The target is small ribosomal subunit protein bS6 from Chloroflexota.

Target sequence: MHSKPGGQCGGQFSLERTLSATGGDLAISLRDYELVVILNPEIGDDLVGESLDRLQQTIATRGGEVVESNPWGRRRLAYPISRHLEGNYVVSQIKLDPGQVPGLESSLRISEDVIRHLIIRTDQ

Starting minibinder sequence: DEKAIIDALIKAAQEAAREGKSRSEIEKAAKKFEESISKWFSPEEAKKFARYFILLVKLLKEN

This is the structural model for those sequences.
Amino acid sequence: MHSKPGGQCGGQFSLERTLSATGGDLAISLRDYELVVILNPEIGDDLVGESLDRLQQTIATRGGEVVESNPWGRRRLAYPISRHLEGNYVVSQIKLDPGQVPGLESSLRISEDVIRHLIIRTDQ
Amino acid sequence: DEKAIIDALIKAAQEAAREGKSRSEIEKAAKKFEESISKWFSPEEAKKFARYFILLVKLLKEN
């Protein structure tokens, strides 16, 4: 009988395999999400970039990434949200560990820049 | 073009949220919206906008 059964021998690879397995064990499991926010309309258009930069930093701190942000622009609301009659819509595609989603939602909930938010997973 | 579709999406979602439409009514409206725009977009893009409609209604119904 061989001293190296096929299943066990299939794992004896170079240092690169060892590093890959170690990296895989430590890697954050990122999933694709769409983040829809309605920004406070009192934020001037020239300051929206700063608000989006703060959002990107919050996501990056949680190990995520903002892939793309698509400003949809200011839209009149059919009814007031937090005393506002319009909102500034931004739809972003992000990557984030599902375990970090509740923390991101908490951060958005207390943000004065965001009057509404919704995070939706898109890769399933 | 996409900007016009986004405008229509948001207006329709605002109306549905204001009227308090049920989940099944919202899904039905989303399918009709998808069919209306499918001549302008690929089936995959049309389904994406239909998904956005449902999500926007949910977003706007939250107080």
């Amino acid at each position: 009988m061989h001293s190296k059964p096929g299943g066990q021998c299939g794992g004896q690879f170079s240092l690169e395999r060892t590093l890959s397995a170690t990296g895989g064990d430590l890697a954050i499991s990122l999933r694709d999400y769409e983040l829809v926010v309605i920004l406070n309309p009192e934020i001037g258009d020239d300051l929206v970039g700063e608000s989006l930069d703060r959002l990107q930093q919050t996501i990056a701190t949680r190990g995520g990434e903002v892939v793309e942000s698509n400003p949809w622009g200011r839209r009149r609301l059919a009814y007031p949200i937090s005393r506002h009659l319009e909102g500034n819509y931004v739809v972003s595609q992000i990557k984030l560990d599902p375990g970090q989603v509740p923390g991101l939602e908490s951060s958005l909930r207390i943000s004065e820049d965001v009057i509404r938010h919704l995070i939706i997973r898109t890769d399933q | 073009d996409e900007k016009a579709i986004i405008d229509a999406l948001i207006k329709a979602a605002q109306e549905a949220a204001r009227e308090g439409k049920s989940r099944s009514e919202i899904e039905k409206a989303a399918k009709k919206f998808e069919e209306s725009i499918s001549k302008w977009f690929s089936p995959e893009e049309a389904k994406k906008f239909a998904r956005y409609f449902i999500l926007l209604v949910k977003l706007l119904k939250e107080n």

All structures and binding effects here are model predictions, so experiments might tell a different story.

The first design combined A17I, R18Y, L59A and E62L, and was predicted to bind less avidly than its parent, the starting sequence. The first two swaps sat in the binder's helix 1 and the others in helix 3. Neither sequence docked convincingly, so there were no contacts to explain the decline, and the start remained the parent.

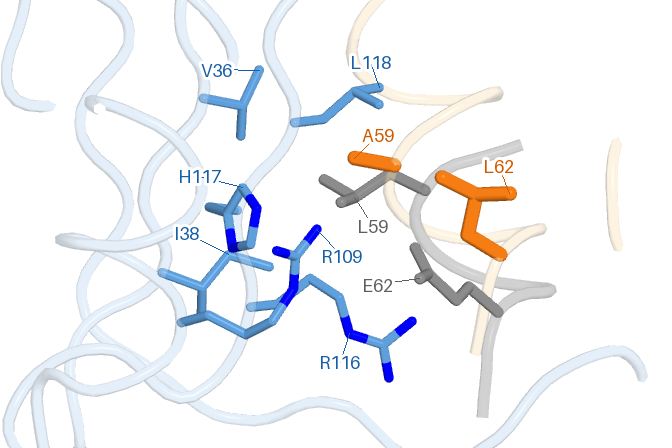
L59A and E62L near target V36, I38, R116 and L118, with old side chains gray, new ones orange and target residues blue. Dashes in these pictures mark polar contacts in a single prediction; some don't hold up in repeat predictions, and the text doesn't count them.

Swapping in Q14I gave a stronger predicted binder. The binder now had a well-defined position, with I14 on helix 1 resting against the target's R76, L77 and A78. Trading a polar amide for a branched hydrocarbon probably suited this patch, where even the arginine offers a greasy stem. This became the parent.

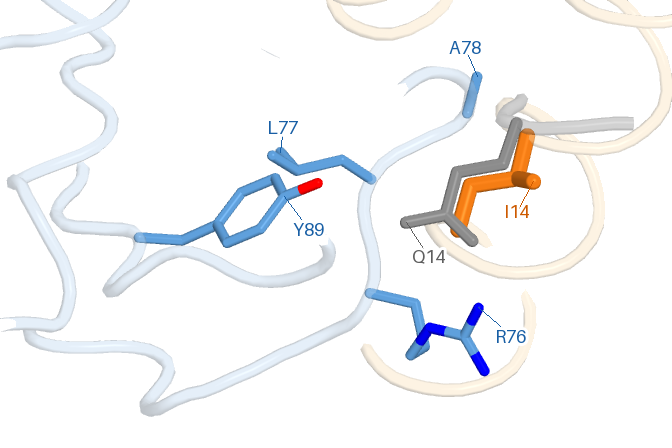
Q14I with target R76, L77, A78 and Y89.

The binder bearing L59M was expected to engage the target far less tightly than the parent. Its L59, on helix 3, had nestled among target V36, I38, R116, H117 and L118, and with methionine no reliable binding mode remained. Both side chains are hydrophobic, so I suspect the site needed leucine's compact, forked shape more than a long, flexible chain. The swap was dropped.

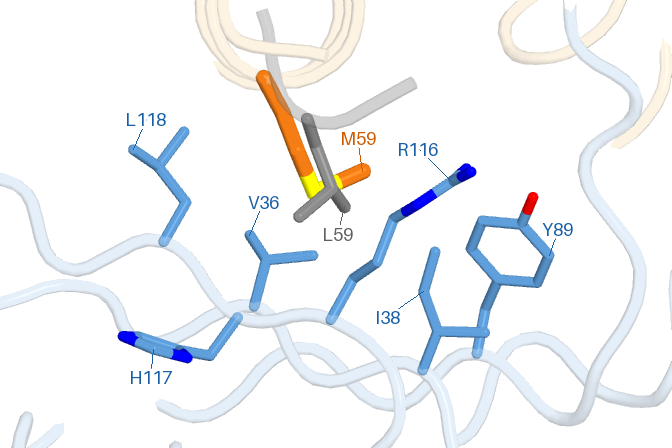
L59M among target V36, I38, R116, H117 and L118.

The L55F design underperformed the parent by a wide margin in the predictions. One turn before position 59, the binder's L55 had leaned on the target's strand residues L118 and I120. The variant could not be placed with confidence, perhaps because a rigid aromatic ring fitted poorly against them. Leucine stayed.

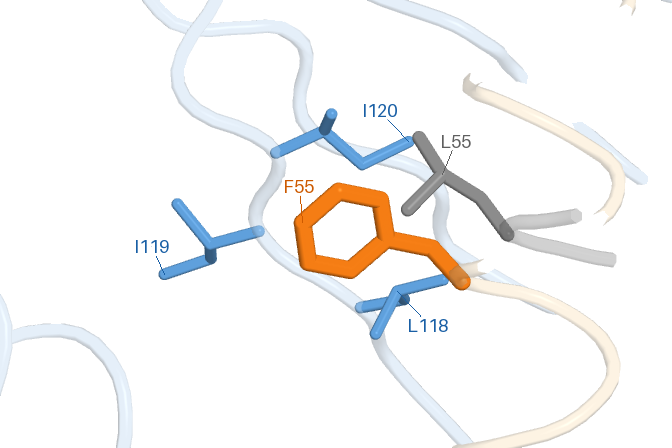
L55F beside target L118 and I120.

With D1S, I10V, K48R and Y52L together, predicted affinity came out far ahead of the parent's. On helix 3, K48 had only grazed target E34, whereas R48 lay against it and formed a salt bridge. L52 kept the tyrosine's packing on target E34, W72 and V91 while giving up its hydrogen bonds to E34 and Q93. On helix 1, the smaller V10 held on to target W72 and R75 but lost Y89, and position 1 made no lasting contact either way.

Elsewhere, binder L9 reached target W72, R51 reached T122, and R18 hydrogen bonded to the backbone of L77, although I14 slipped off that residue. The salt bridge and a leaner side chain at 52 may have let the helices seat better, but no swap was tested alone. All four were carried forward.

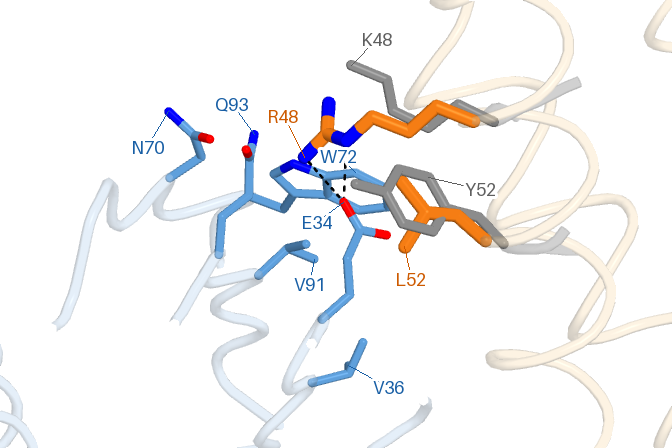
Y52L and K48R with target E34, W72, V91 and Q93.

The mutant carrying I6M, R51Q, L55I and L60W was predicted to bind much less avidly than this new parent. Every swap replaced a contact residue: binder I6 had touched target W72, R51 had touched T122, L55 had covered V36, L118 and I120, and L60 had met L77 and Y89. No credible complex survived. The bulky tryptophan or the altered branching at 55 could have spoiled the fit, but the effects could not be separated. None was kept.

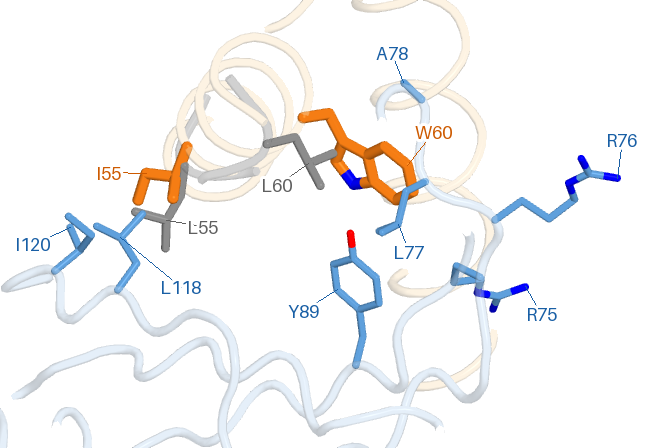
L60W and L55I with target L77, Y89, L118 and I120.

D7Y on its own made a much weaker binder in the model. The aspartate on helix 1 had formed a salt bridge with target R75, which neutral tyrosine cannot do, and the docking became uncertain. That suggested the charge pair was an important anchor, though the added bulk may also have hurt. D7 was retained.

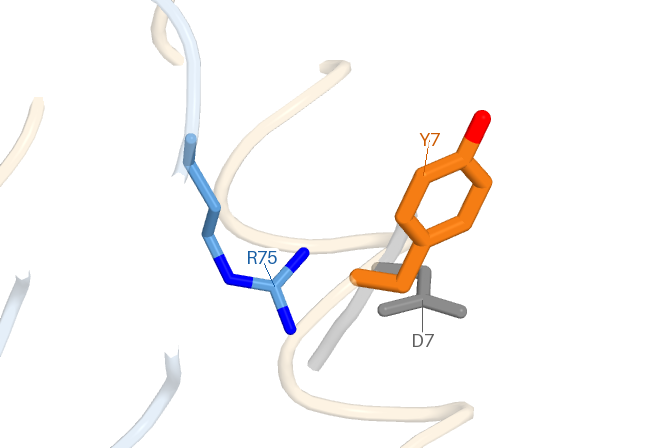
D7Y near target R75, with the variant laid onto the earlier design's pose.

The L55E design was computed to hold the target far less tightly than the parent, and was discarded. It put a carboxylate where leucine had covered target V36, L118 and I120, and it lacked a dependable pose. Burying a charge against hydrocarbon is costly, and nearby target E34 may have added repulsion. Taken with L55F, this suggested that position 55 needed both the right shape and a nonpolar surface.

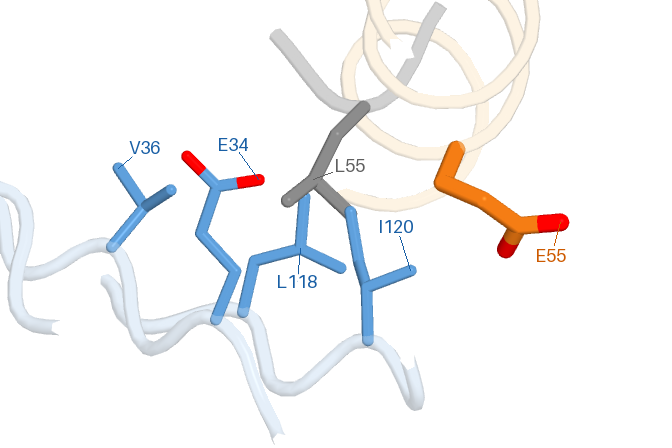
L55E with target E34, V36, L118 and I120.

A design with I14L, A17H, R48K and L52K fell far short of the parent in predicted binding. In the parent, I14 had contacted target R76 and A78, the backbone of A17 had hydrogen bonded to Y79, R48 had paired with E34, and L52 had sat against E34, W72 and V91. The variant had no trustworthy placement. Lysine in the largely greasy site at 52 was a plausible culprit, but the other swaps could have contributed. The parent stood.

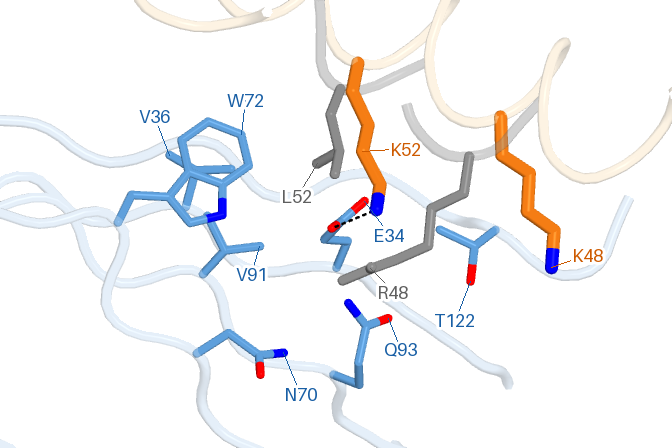
L52K and R48K with target E34, W72, V91 and Q93.

For I14N, A17V, L52P and N63Q, modelled affinity came out far behind the parent's, and the set was rejected. Again the binder found no clear position. Asparagine made position 14 polar where it had faced target R76 and A78, while proline risked kinking helix 3 at its contact with W72 and V91. Either could have masked any effect of valine at 17, beside target Y79, or of changing the terminal residue, which had made no stable contact.

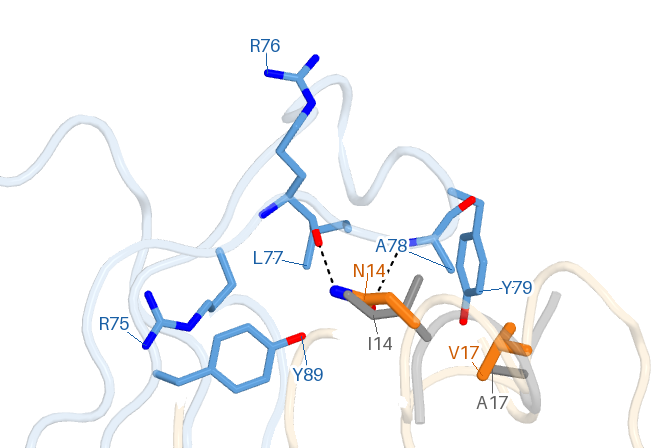
I14N and A17V along target R76, L77, A78 and Y79.

The combination of A17V, S36K, L56V and N63Q was expected to bind more avidly than the parent. V17 traded alanine's backbone hydrogen bond to target Y79 for packing against A78 and Y79. On helix 3, V56 kept target W72 but let go of Y89, which binder V10 picked up. Position 36 on helix 2 stayed out of the interface, Q63 just brushed target R116, and binder E62 lost its contact with Y79.

Better nonpolar coverage of the target loop may have helped, although the credit belonged to the group. A17V and N63Q had also been in the previous design, which pointed to I14N or L52P as the trouble there. This became the parent.

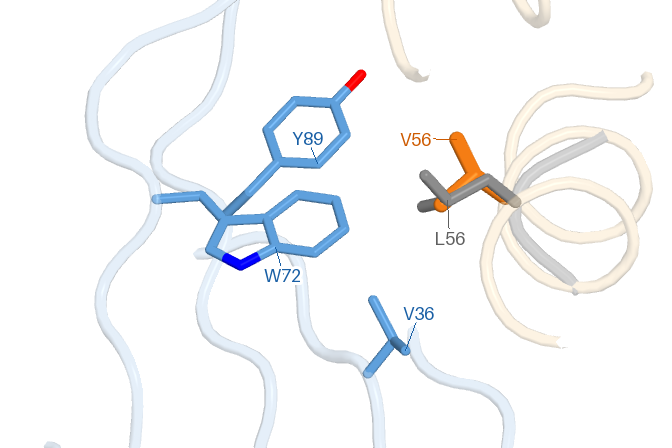
L56V with target V36, W72 and Y89.

Introducing I6Y, I14E, V56Y and L59Q left a far weaker predicted binder, with no convincing docked structure. The tyrosines put large rings where binder I6 and V56 had both met target W72. Glutamate replaced the isoleucine lying along target R76, L77 and A78, and glutamine replaced the leucine by V36, I38 and L118. Crowding and lost hydrophobic contact were both likely, and nothing was carried forward.

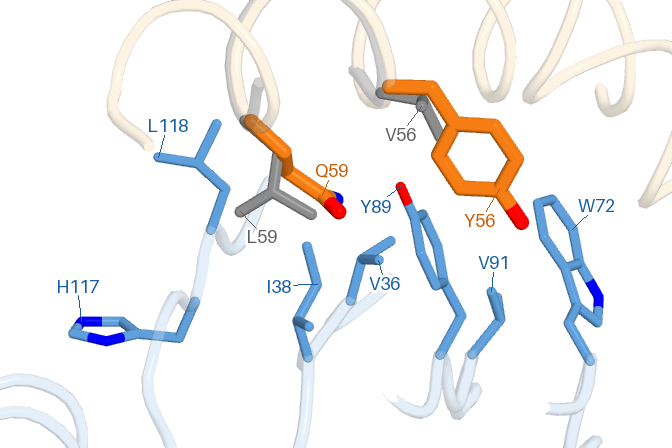
L59Q and V56Y near target V36, I38, W72 and L118, with the variant laid onto the earlier design's pose.

L59M, tried on the current parent, was again predicted to engage the target much less tightly. Binder L59 had still been seated among target V36, I38, R116, H117 and L118, and methionine again left the pose unresolved. The same result in two backgrounds strengthened the case for a shape-selective site, and leucine stayed.

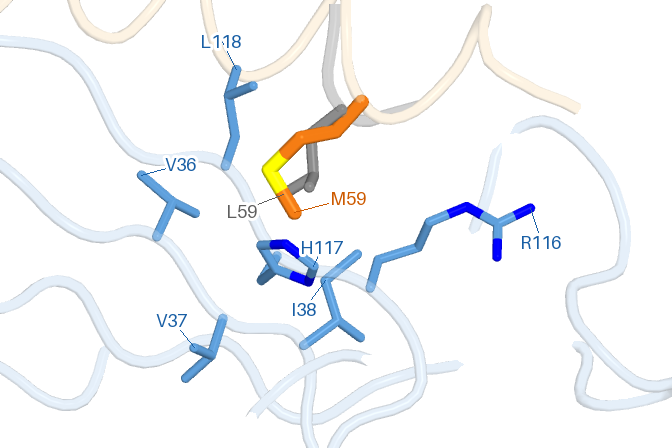
L59M with target V36, I38, R116, H117 and L118.

The binder bearing I6V, L52I, K58H and E62K underperformed the parent computationally. V6 still touched target W72, and I52 kept the same partners as leucine. H58, however, only skimmed target L118, where lysine's long stem had packed, while K62 gained a contact with Y79. Binder R18 also lost its hold on target L77 and A78, and R51 lost a salt bridge to E34. These losses may together have outweighed the new contact. The parent was unchanged.

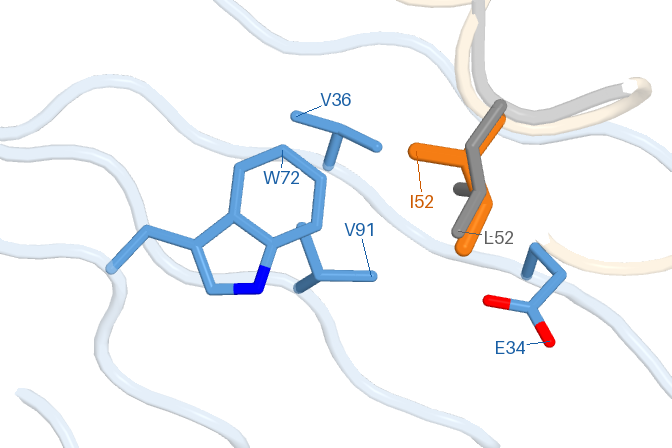
L52I with target E34, V36, W72 and V91.

With E62D, predicted affinity came out about even with the parent's. At the end of helix 3, glutamate had made no persistent contact, and aspartate only grazed target Y79 and R116. Binder R18 lost its hydrogen bond to the backbone of target L77 with little apparent cost. Shortening this peripheral acid seemed to matter little, and the swap was not adopted.

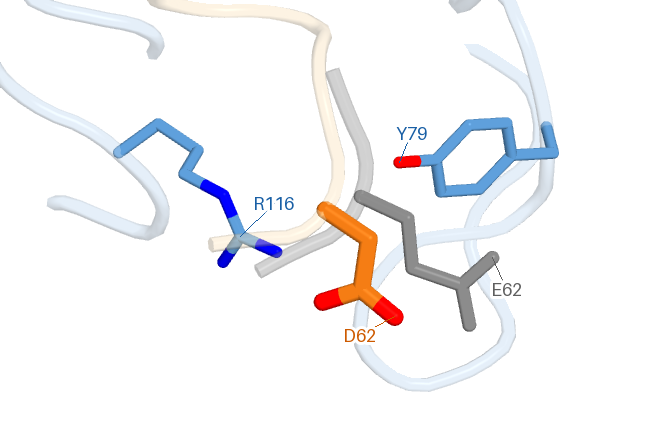
E62D near target Y79 and R116.

The K3E mutant was predicted to bind more avidly than the parent, and replaced it. Lysine near the start of helix 1 had made no regular contact, whereas glutamate formed a salt bridge with target R75, joining binder D7 one turn away. Binder I6 also gained packing on R75, while R18 lost its hydrogen bond to target L77. Reversing the charge probably turned an unfavorable neighbor of the arginine into a partner.

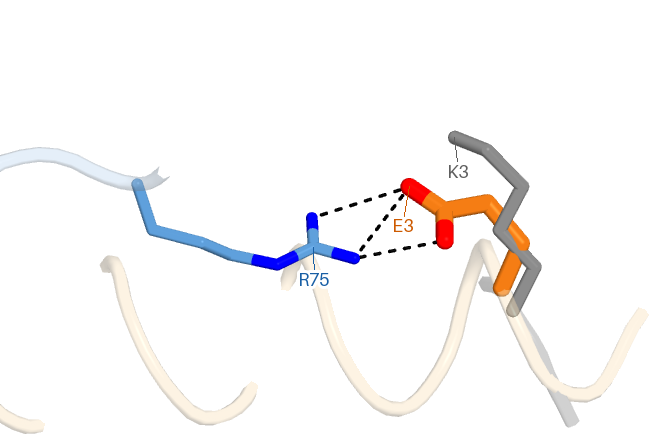
K3E with target R75.

Swapping in E3R, R51G, L60F and E62R produced a much weaker binder in the predictions. R3 lost the salt bridge to target R75, and G51 gave up both the bridge to E34 and the contact with T122. Glycine also tends to destabilize helices. Binder I6 came off target R75, and L52 came off V91.

F60 did extend leucine's contacts with target L77 and A78 to Y79 and Y89, adding a backbone hydrogen bond to Y79, while R62 lightly touched L118. Those gains apparently could not offset the losses, though phenylalanine was never tested alone. The set was dropped.

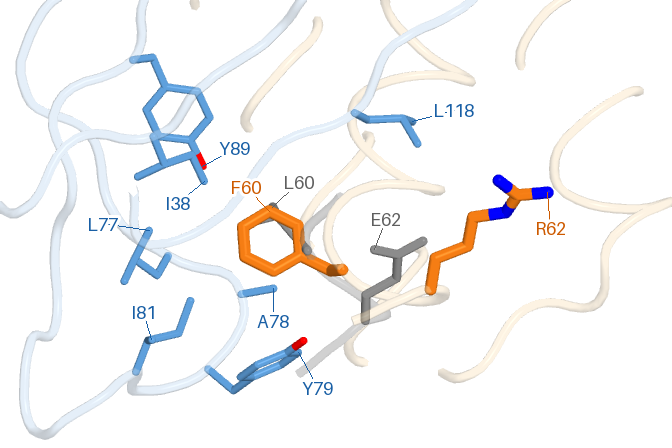
L60F and E62R with target L77, A78, Y79, Y89 and L118.

The best design overall was the K3E variant, which had a confidently modelled interface and far stronger predicted binding than the start. It carried D1S, K3E, I10V, Q14I, A17V, S36K, K48R, Y52L, L56V and N63Q.

Final sequence: SEEAIIDALVKAAIEAVREGKSRSEIEKAAKKFEEKISKWFSPEEAKRFARLFILVVKLLKEQ

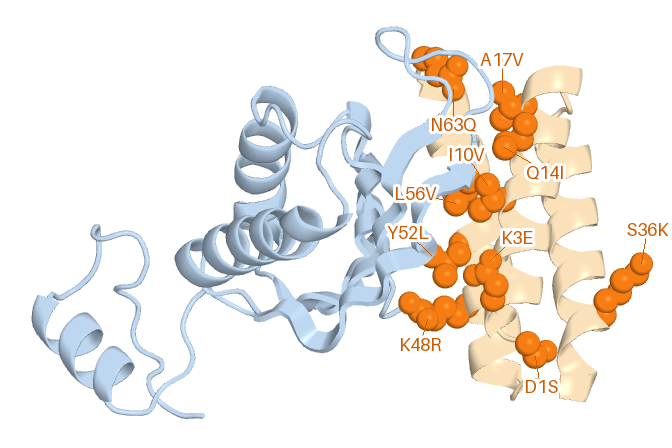
The whole final complex, with the target pale blue, the binder pale orange and side chains that differ from the start as orange spheres.

For this target, the predictions favored an aliphatic core on helices 1 and 3. The clearest preferences were binder L55 and L59 over target V36, I38, L118 and I120, and binder I14 along target R76 to A78. With support only from contacts and combined swaps, they also favored binder I6, L9, V10, L52 and V56 around target W72, V17 and L60 by the loop containing A78, and K58 against L118.

Around that core they favored complementary charges: acids at binder 3 and 7 for target R75 and, less directly tested, arginines at 48 and 51 for target E34. They argued against a positive charge at 3, tyrosine at 7, polar residues in the core and proline in helix 3. Even hydrophobic replacements, phenylalanine at 55 and methionine at 59, were strongly disfavored, so those sites appeared to want leucine's particular shape.